# Editing a nanobody against the EPS8L1 PTB domain

The target is the PTB domain of human epidermal growth factor receptor kinase substrate 8-like protein 1 (EPS8L1): QYPVNHLVTFCLGEDDGVHTVEDASRKLAVMDSQGRVWAQEMLLRVSPDHVTLLDPASKEELESYPLGAIVRCDAVMPPGRSRSLLLLVCQEPERAQPDVHFFQGLRLGAELIREDIQGALHNYRSGRGE

The starting nanobody is: EVQLVESGGGLVQPGGSLRLSCAASGFTFDPKDWIHWVRRAPGKGEELVARIRPGSGITYYADSVKGRFTISADISKNTAYLQMNSLRVEDTAVYYCARIGLYGDSDSDDGLNFHWGQGTLVTVSS

The predicted pose of the binder on its target:
């Protein structure tokens, strides 16, 4: 489990021009300047089939993303930040557009968390390649 | 139509108490949403005061209000509350209720699932 701060989530639209890590990072920087980025501590858990967010105090599940819904997982350095952030792009079946989630690692950096998630994604996709 | 309506503001002396309400209409609180109380003091930016996850009752408080303010929610009434005790002059602000989800809103200009009420004024003065 990784202590992280959830920073912001927004919808990633094809027609609205946010298609790259750079575009998503630029949008975060704008939201940051507007005071709309309010960090919330969570625990991020990587399992063989999900990435799960938990409340640190109660351990109650806040959100869970099936690995099949994770389209992209990157570590990025948006303008105005001194440490890399974890970017997670999820396309859940019931949603019309993907969501972009930004997290800040509190003990371990975004690159290590990205590697763990990427490893889980690799194993998940390889196991489904029958 | 999604609406959040704040009420309960007013003029109060230092050391006094007020209870703010945030009534939602046009939607039912999603258990994954967070309800926030945010304040804007004259000439200052927005400050997060407290937040609650209505389904679980999980809460967070700014250090400036911890021990004095209590956020709560009554899902059956689709309403959140902020009980403010031991009020100080620096608590003077317009208080807004805000709903923020863990997933985006494709219908918004910025993709945020973020809704504000109109605010309620709290004035703490002798």
């Amino acid at each position: 489990q990784y202590p992280v701060n959830h920073l912001v989530t927004f919808c990633l639209g094809e027609d609205d021009g946010v298609h790259t890590v750079e575009d998503a990072s630029r949008k975060l920087a704008v939201m940051d300047s507007q005071g709309r980025v309010w960090a919330q501590e969570m625990l991020l858990r990587v399992s063989p089939d999900h990435v799960t967010l938990l409340d640190p105090a109660s351990k109650e599940e806040l959100e869970s993303y099936p690995l099949g819904a994770i389209v992209r997982c990157d570590a990025v350095m948006p303008p105005g930040r001194s440490r890399s952030l974890l970017l997670l792009v999820c396309q859940e079946p019931e949603r019309a557009q993907p969501d972009v989630h930004f997290f800040q690692g509190l003990r371990l950096g975004a690159e290590l968390i990205r590697e763990d998630i990427q490893g889980a994604l690799h194993n998940y996709r390889s196991g489904r390649g029958e | 139509e999604v609406q959040l309506v704040e009420s309960g503001g007013g003029l109060v002396q230092p050391g006094g108490s007020l209870r703010l309400s945030c009534a939602a209409s046009g939607f039912t609180f999603d258990p994954k949403d967070w309800i926030h109380w945010v304040r804007r003091a004259p000439g200052k930016g927005e400050e997060l005061v407290a937040r609650i996850r209505p389904g679980s009752g999980i809460t967070y408080y700014a250090d400036s209000v911890k021990g004095r303010f209590t956020i709560s929610a009554d899902i059956s009434k689709n309403t959140a509350y902020l009980q403010m005790n031991s009020l100080r002059v620096e608590d003077t602000a317009v208080y807004y209720c805000a709903r923020i989800g863990l997933y985006g809103d494709s219908d918004s200009d910025d993709g945020l699932n973020f809704h504000w009420g109109q605010g309620t004024l709290v004035t703490v003065s002798s």

The site is built mostly from target strands, including H6 to C11, Q40 to M42 and L62 to Y65. A helix contributes K27 and M31, while loops supply the aromatic W38 and charged residues such as R36, E60, E92 and R95. Numbering runs sequentially along each chain and follows no antibody scheme.

All structures and binding outcomes here are computational predictions, not measurements. Each trial edits the working design, meaning the best so far, and is compared with it.

## CDR1 and the CDR3 backbone

Trial 1 combines K32->M and W34->Y in CDR1, and predicted binding is essentially unchanged. Originally, binder K32 forms a salt bridge with target E63, and W34 rests against target Q40. The edited nanobody docks differently, with M32 against target R95 and Y34 against H6 and T9. Neither edit is kept.

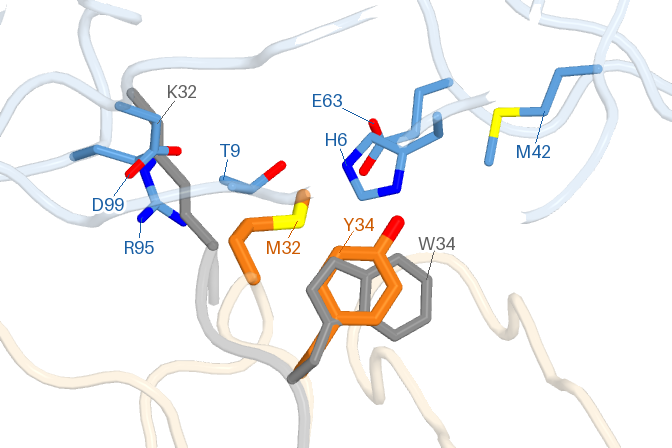
K32->M and W34->Y near target H6, T9, E63 and R95, with the old binder overlaid on the new pose, old side chains in gray, new ones in orange and target residues in blue. Only one of the repeated predictions is pictured each time, with dashes for its possible hydrogen bonds; a bond that most other predictions lack is treated as absent in the text.

Trial 2 makes W34->Y alone, and the design performs about the same in silico. The pose shifts again, and the ring at 34 trades target Q40 for H6 and T9. This edit is therefore enough to move the modelled binder without any change to K32. W34 stays.

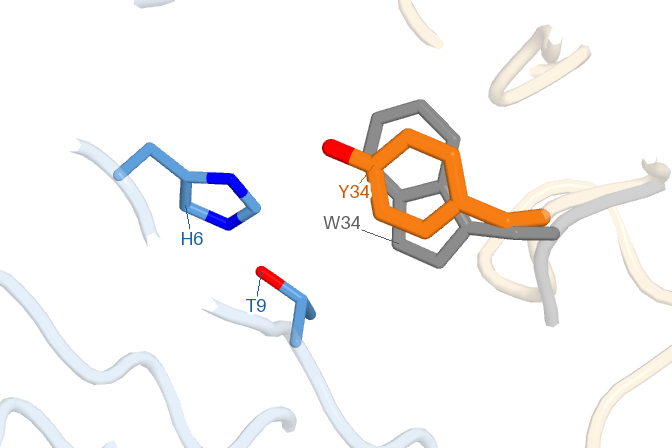
W34->Y beside target H6 and T9, with the old binder overlaid on the new pose.

In trial 3, G111->M in CDR3 greatly reduces predicted binding. Binder G111 makes a backbone-to-backbone hydrogen bond with target C11, whereas the methionine variant cannot be placed reliably. Glycine allows close approach and unusual backbone angles, which this pairing may require. The edit is dropped.

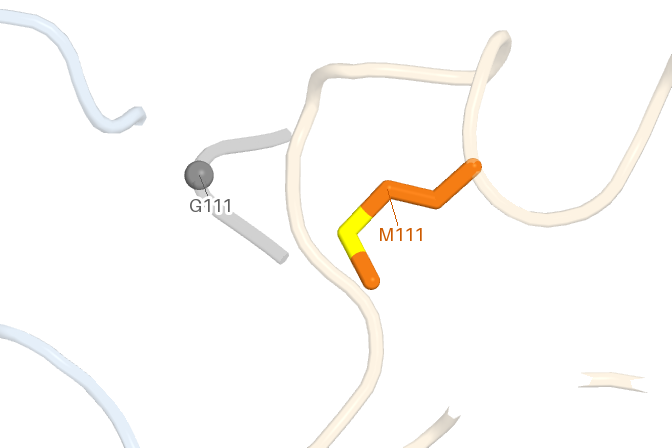
G111->M, with the old binder overlaid on the new pose and no target residue near enough to draw.

Trial 4 pairs K32->R in CDR1 with D110->V in CDR3, and it underperforms in silico. Before the edits, K32 pairs with target E63, while D110 forms a salt bridge with target R36 and a backbone hydrogen bond to K27. The new pose is too uncertain to interpret. Losing the acidic side chain is a plausible cost, but the edits cannot be separated, and both are discarded.

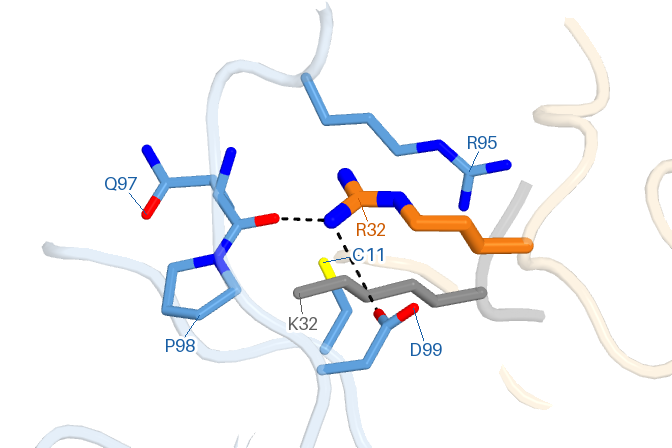
K32->R with target C11, R95, Q97, P98 and D99, and the old binder overlaid on the new pose.

## CDR3 across the target's strands

Trial 5 introduces I100->Y and Y103->R in CDR3, and the modelled interface improves. Where I100 leaned on target W38, Y100 lies against target H6 and hydrogen bonds to it. Position 103 exchanges a ring contact with target R95 for a salt bridge to the acidic E63. Binder Y60 loses its hydrogen bond to target D55 along the way. Both edits enter the working design.

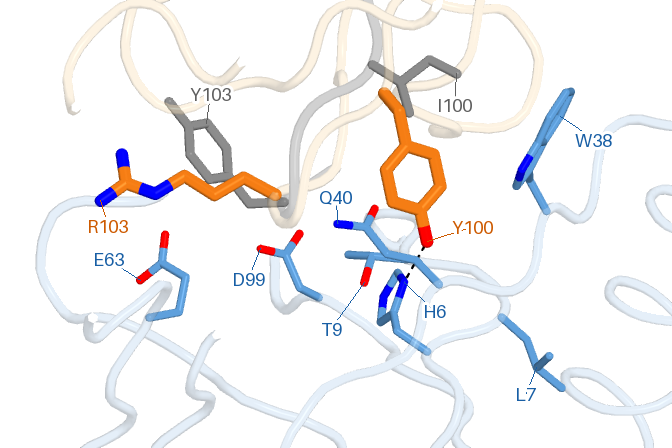
I100->Y and Y103->R among target H6, W38, Q40, E63 and D99.

Trial 6 tests the reversal Y100->I, which leaves predicted binding about level. Isoleucine gives up the target H6 contacts and only grazes W38. Elsewhere, binder Y60 regains its bond to D55 and binder D110 loses its bridge to R36. Since the advantage survives without tyrosine, R103 probably explains most of the previous gain. The working design retains Y100.

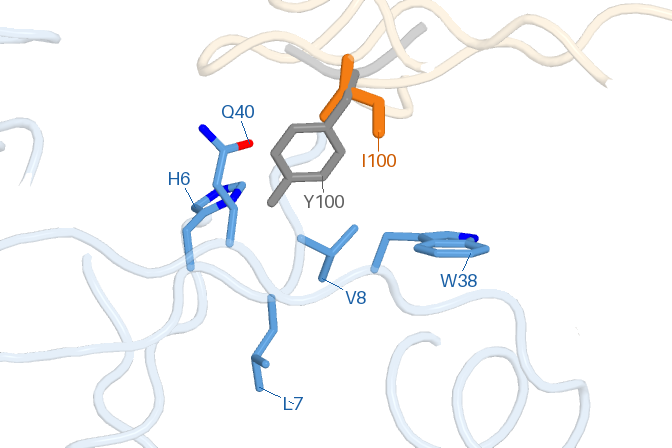
Y100->I near target H6, V8, W38 and Q40.

With Y100->F and R103->Y in trial 7, the modelled interface deteriorates. F100 lacks the hydroxyl that could bond to target H6 and sits against V8. Y103 hydrogen bonds to target E63 and E92 and touches R95, but cannot form a salt bridge. Given that position 100 tolerates isoleucine, the lost charge is the likelier cause, although it is not isolated here. Neither edit is kept.

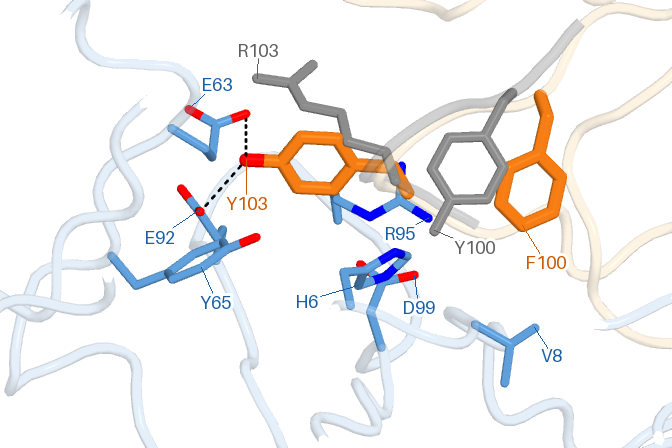
Y100->F and R103->Y with target H6, V8, E63, E92 and R95.

## Around target W38, C11 and the acidic patch

Trial 8 makes F114->I near the end of CDR3 and outperforms the working design in silico. Phenylalanine touched target R36 and W38, while isoleucine touches only W38. Binder E46, in the framework, now reaches W38 too, and Y100 settles against W38 and Q40. The smaller hydrophobic side chain may let its neighbours close around the tryptophan. I114 is carried forward.

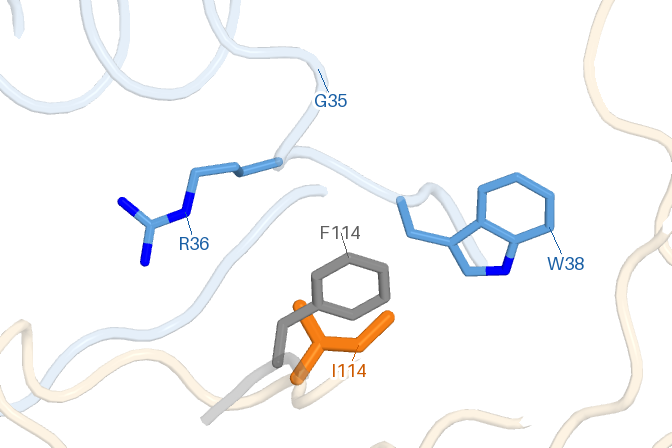
F114->I beside target G35, R36 and W38.

Trial 9 combines I58->K in CDR2 with R103->Q in CDR3, and predicted binding falls sharply. Binder position 58 moves from target E60 to S58. R103 had been bridging to target E63 and E92, despite the like charge of nearby R95, whereas neutral glutamine only brushes this area. That fits a preference for positive charge at 103, though K58 may share the blame. Both edits are dropped.

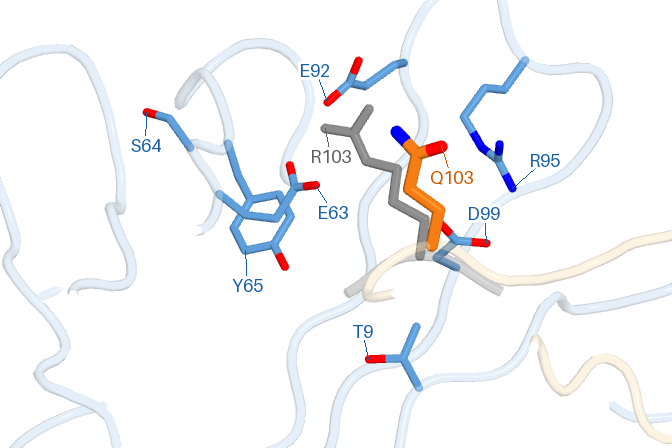
R103->Q among target E63, Y65, E92, R95 and D99.

Trial 10, G111->I in CDR3, underperforms by a wide margin in silico. Isoleucine meets target F10 and K27, but the backbone hydrogen bond to C11 is gone, and binder Y100 loses touch with target W38 and Q40. Together with the methionine result, this suggests that bulk at 111 disrupts the backbone pairing. Glycine stays.

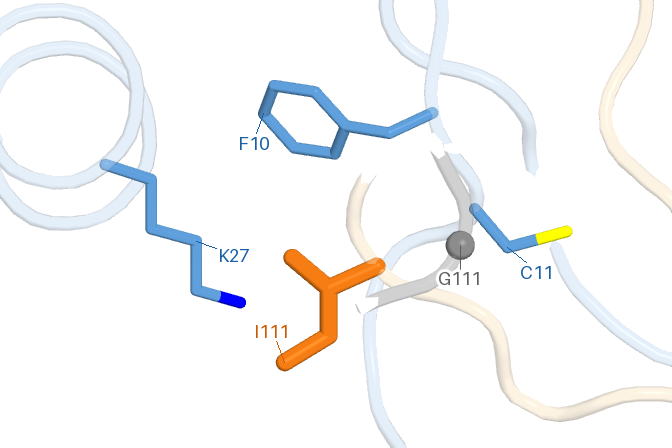
G111->I next to target F10, C11 and K27.

In trial 11, S106->P in CDR3 slightly improves predicted binding. Serine scarcely reached target C11, while the proline ring rests against it. A small nonpolar contact may account for the gain, perhaps helped by a stiffer loop. P106 joins the working design.

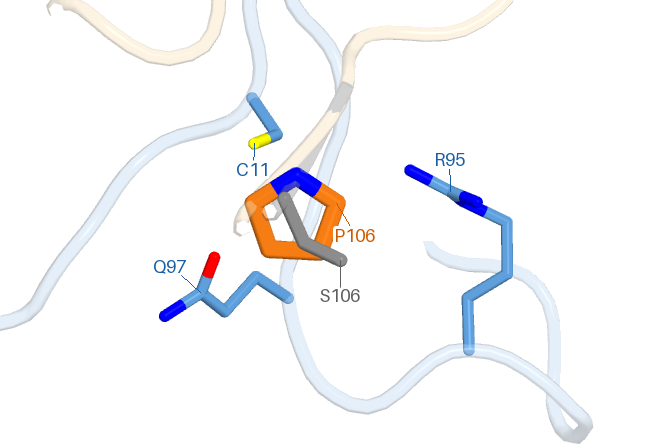
S106->P near target C11, R95 and Q97.

Trial 12 makes I114->Y in CDR3, and predicted binding is reduced. Tyrosine keeps the target W38 contact, reaches M31 and hydrogen bonds to the backbone of R36. However, binder H36 loses its hydrogen bonds to target W38 and Q40, binder E46 leaves W38, and binder R40 approaches the like-charged target R36. Both aromatics tried at 114 trail isoleucine, so a ring may cost its neighbours more than it gains for itself. I114 remains.

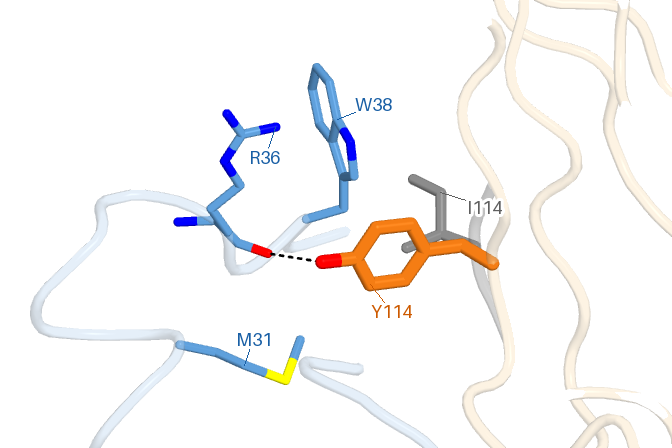
I114->Y with target M31, R36 and W38.

## Along target L62

Trial 13 places R53->F in CDR2, and the modelled interface deteriorates badly. Arginine lay against target L62 and hydrogen bonded to the backbone of E61 and L62. Phenylalanine preserves the nonpolar contact, but its side chain has no hydrogen bond donor. Binder H36 also loses its bonds to target W38 and Q40, so R53 may help hold the wider interface in place. The edit is discarded.

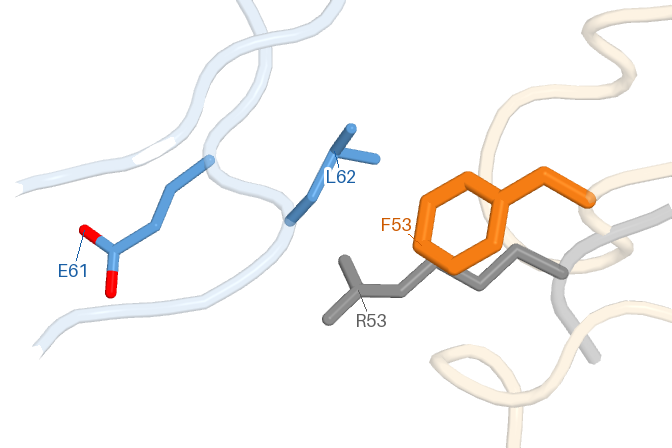
R53->F beside target E61 and L62.

Trial 14 makes L102->F in CDR3, and predicted binding improves. Both residues touch target M42, L62 and E63 and make a backbone hydrogen bond to Y65. Leucine's contacts with target H6 and L53 disappear, as do those of binder L112 with R36 and binder N113 with V8. The ring may fit the nonpolar M42 and L62 surface better, but the contacts alone do not explain the gain. F102 is kept.

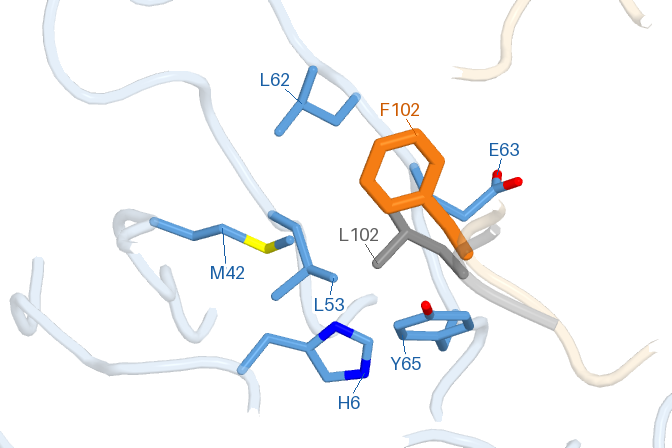
L102->F among target H6, M42, L53, L62, E63 and Y65.

Trial 15, F102->W in CDR3, probably underperforms in silico. Tryptophan leaves target L62, reaches H6, L53 and H101, and hydrogen bonds with T9, E63 and Y65. Meanwhile, binder W34 loses target L62, binder H36 loses its hydrogen bond to W38, and binder E46 comes away from W38. The larger ring may displace surrounding contacts, though the outcome is uncertain. F102 stays.

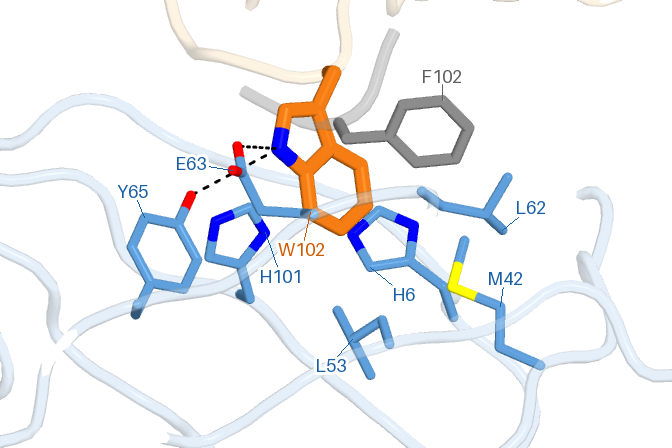
F102->W with target H6, M42, L53, L62, E63, Y65 and H101.

## The whole interface

The best design carries I100->Y, L102->F, Y103->R, S106->P and F114->I. It far outperforms the starting nanobody in silico, and its interface is predicted with confidence.

Its sequence is: EVQLVESGGGLVQPGGSLRLSCAASGFTFDPKDWIHWVRRAPGKGEELVARIRPGSGITYYADSVKGRFTISADISKNTAYLQMNSLRVEDTAVYYCARYGFRGDPDSDDGLNIHWGQGTLVTVSS

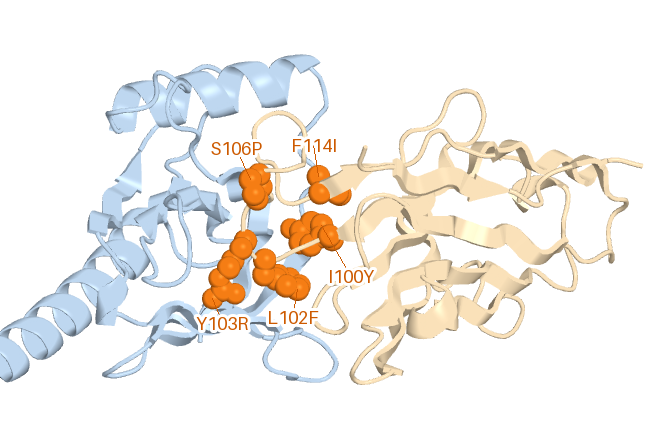
The final complex, with the target in pale blue, the binder in pale orange and side chains that differ from the start as orange spheres.

The predictions favor a CDR3 whose backbone pairs with the target's strand, through binder G111 to target C11 and binder N113 to target T9. They also favor arginine at binder 103, facing target E63 and E92, and at binder 53, where it bonds to the backbone of target E61 and L62 and pairs with E60.

At the nonpolar contacts, fit appears to matter more than size. Phenylalanine does best at binder 102, against target M42 and L62. Isoleucine does best at 114, where it joins binder H36, V38, E46, L48 and W116 around target W38. Proline at 106 adds a little, while 100 accepts tyrosine or isoleucine.

The predictions argue against bulk at binder 111, an aromatic ring at 114 and removing the hydrogen bond donors at 53. A neutral residue at 103 and tryptophan at 102 are probably best avoided too. Several of these edits make new contacts of their own, but the modelled interface fares better when the backbone bonds and the cluster around target W38 stay intact.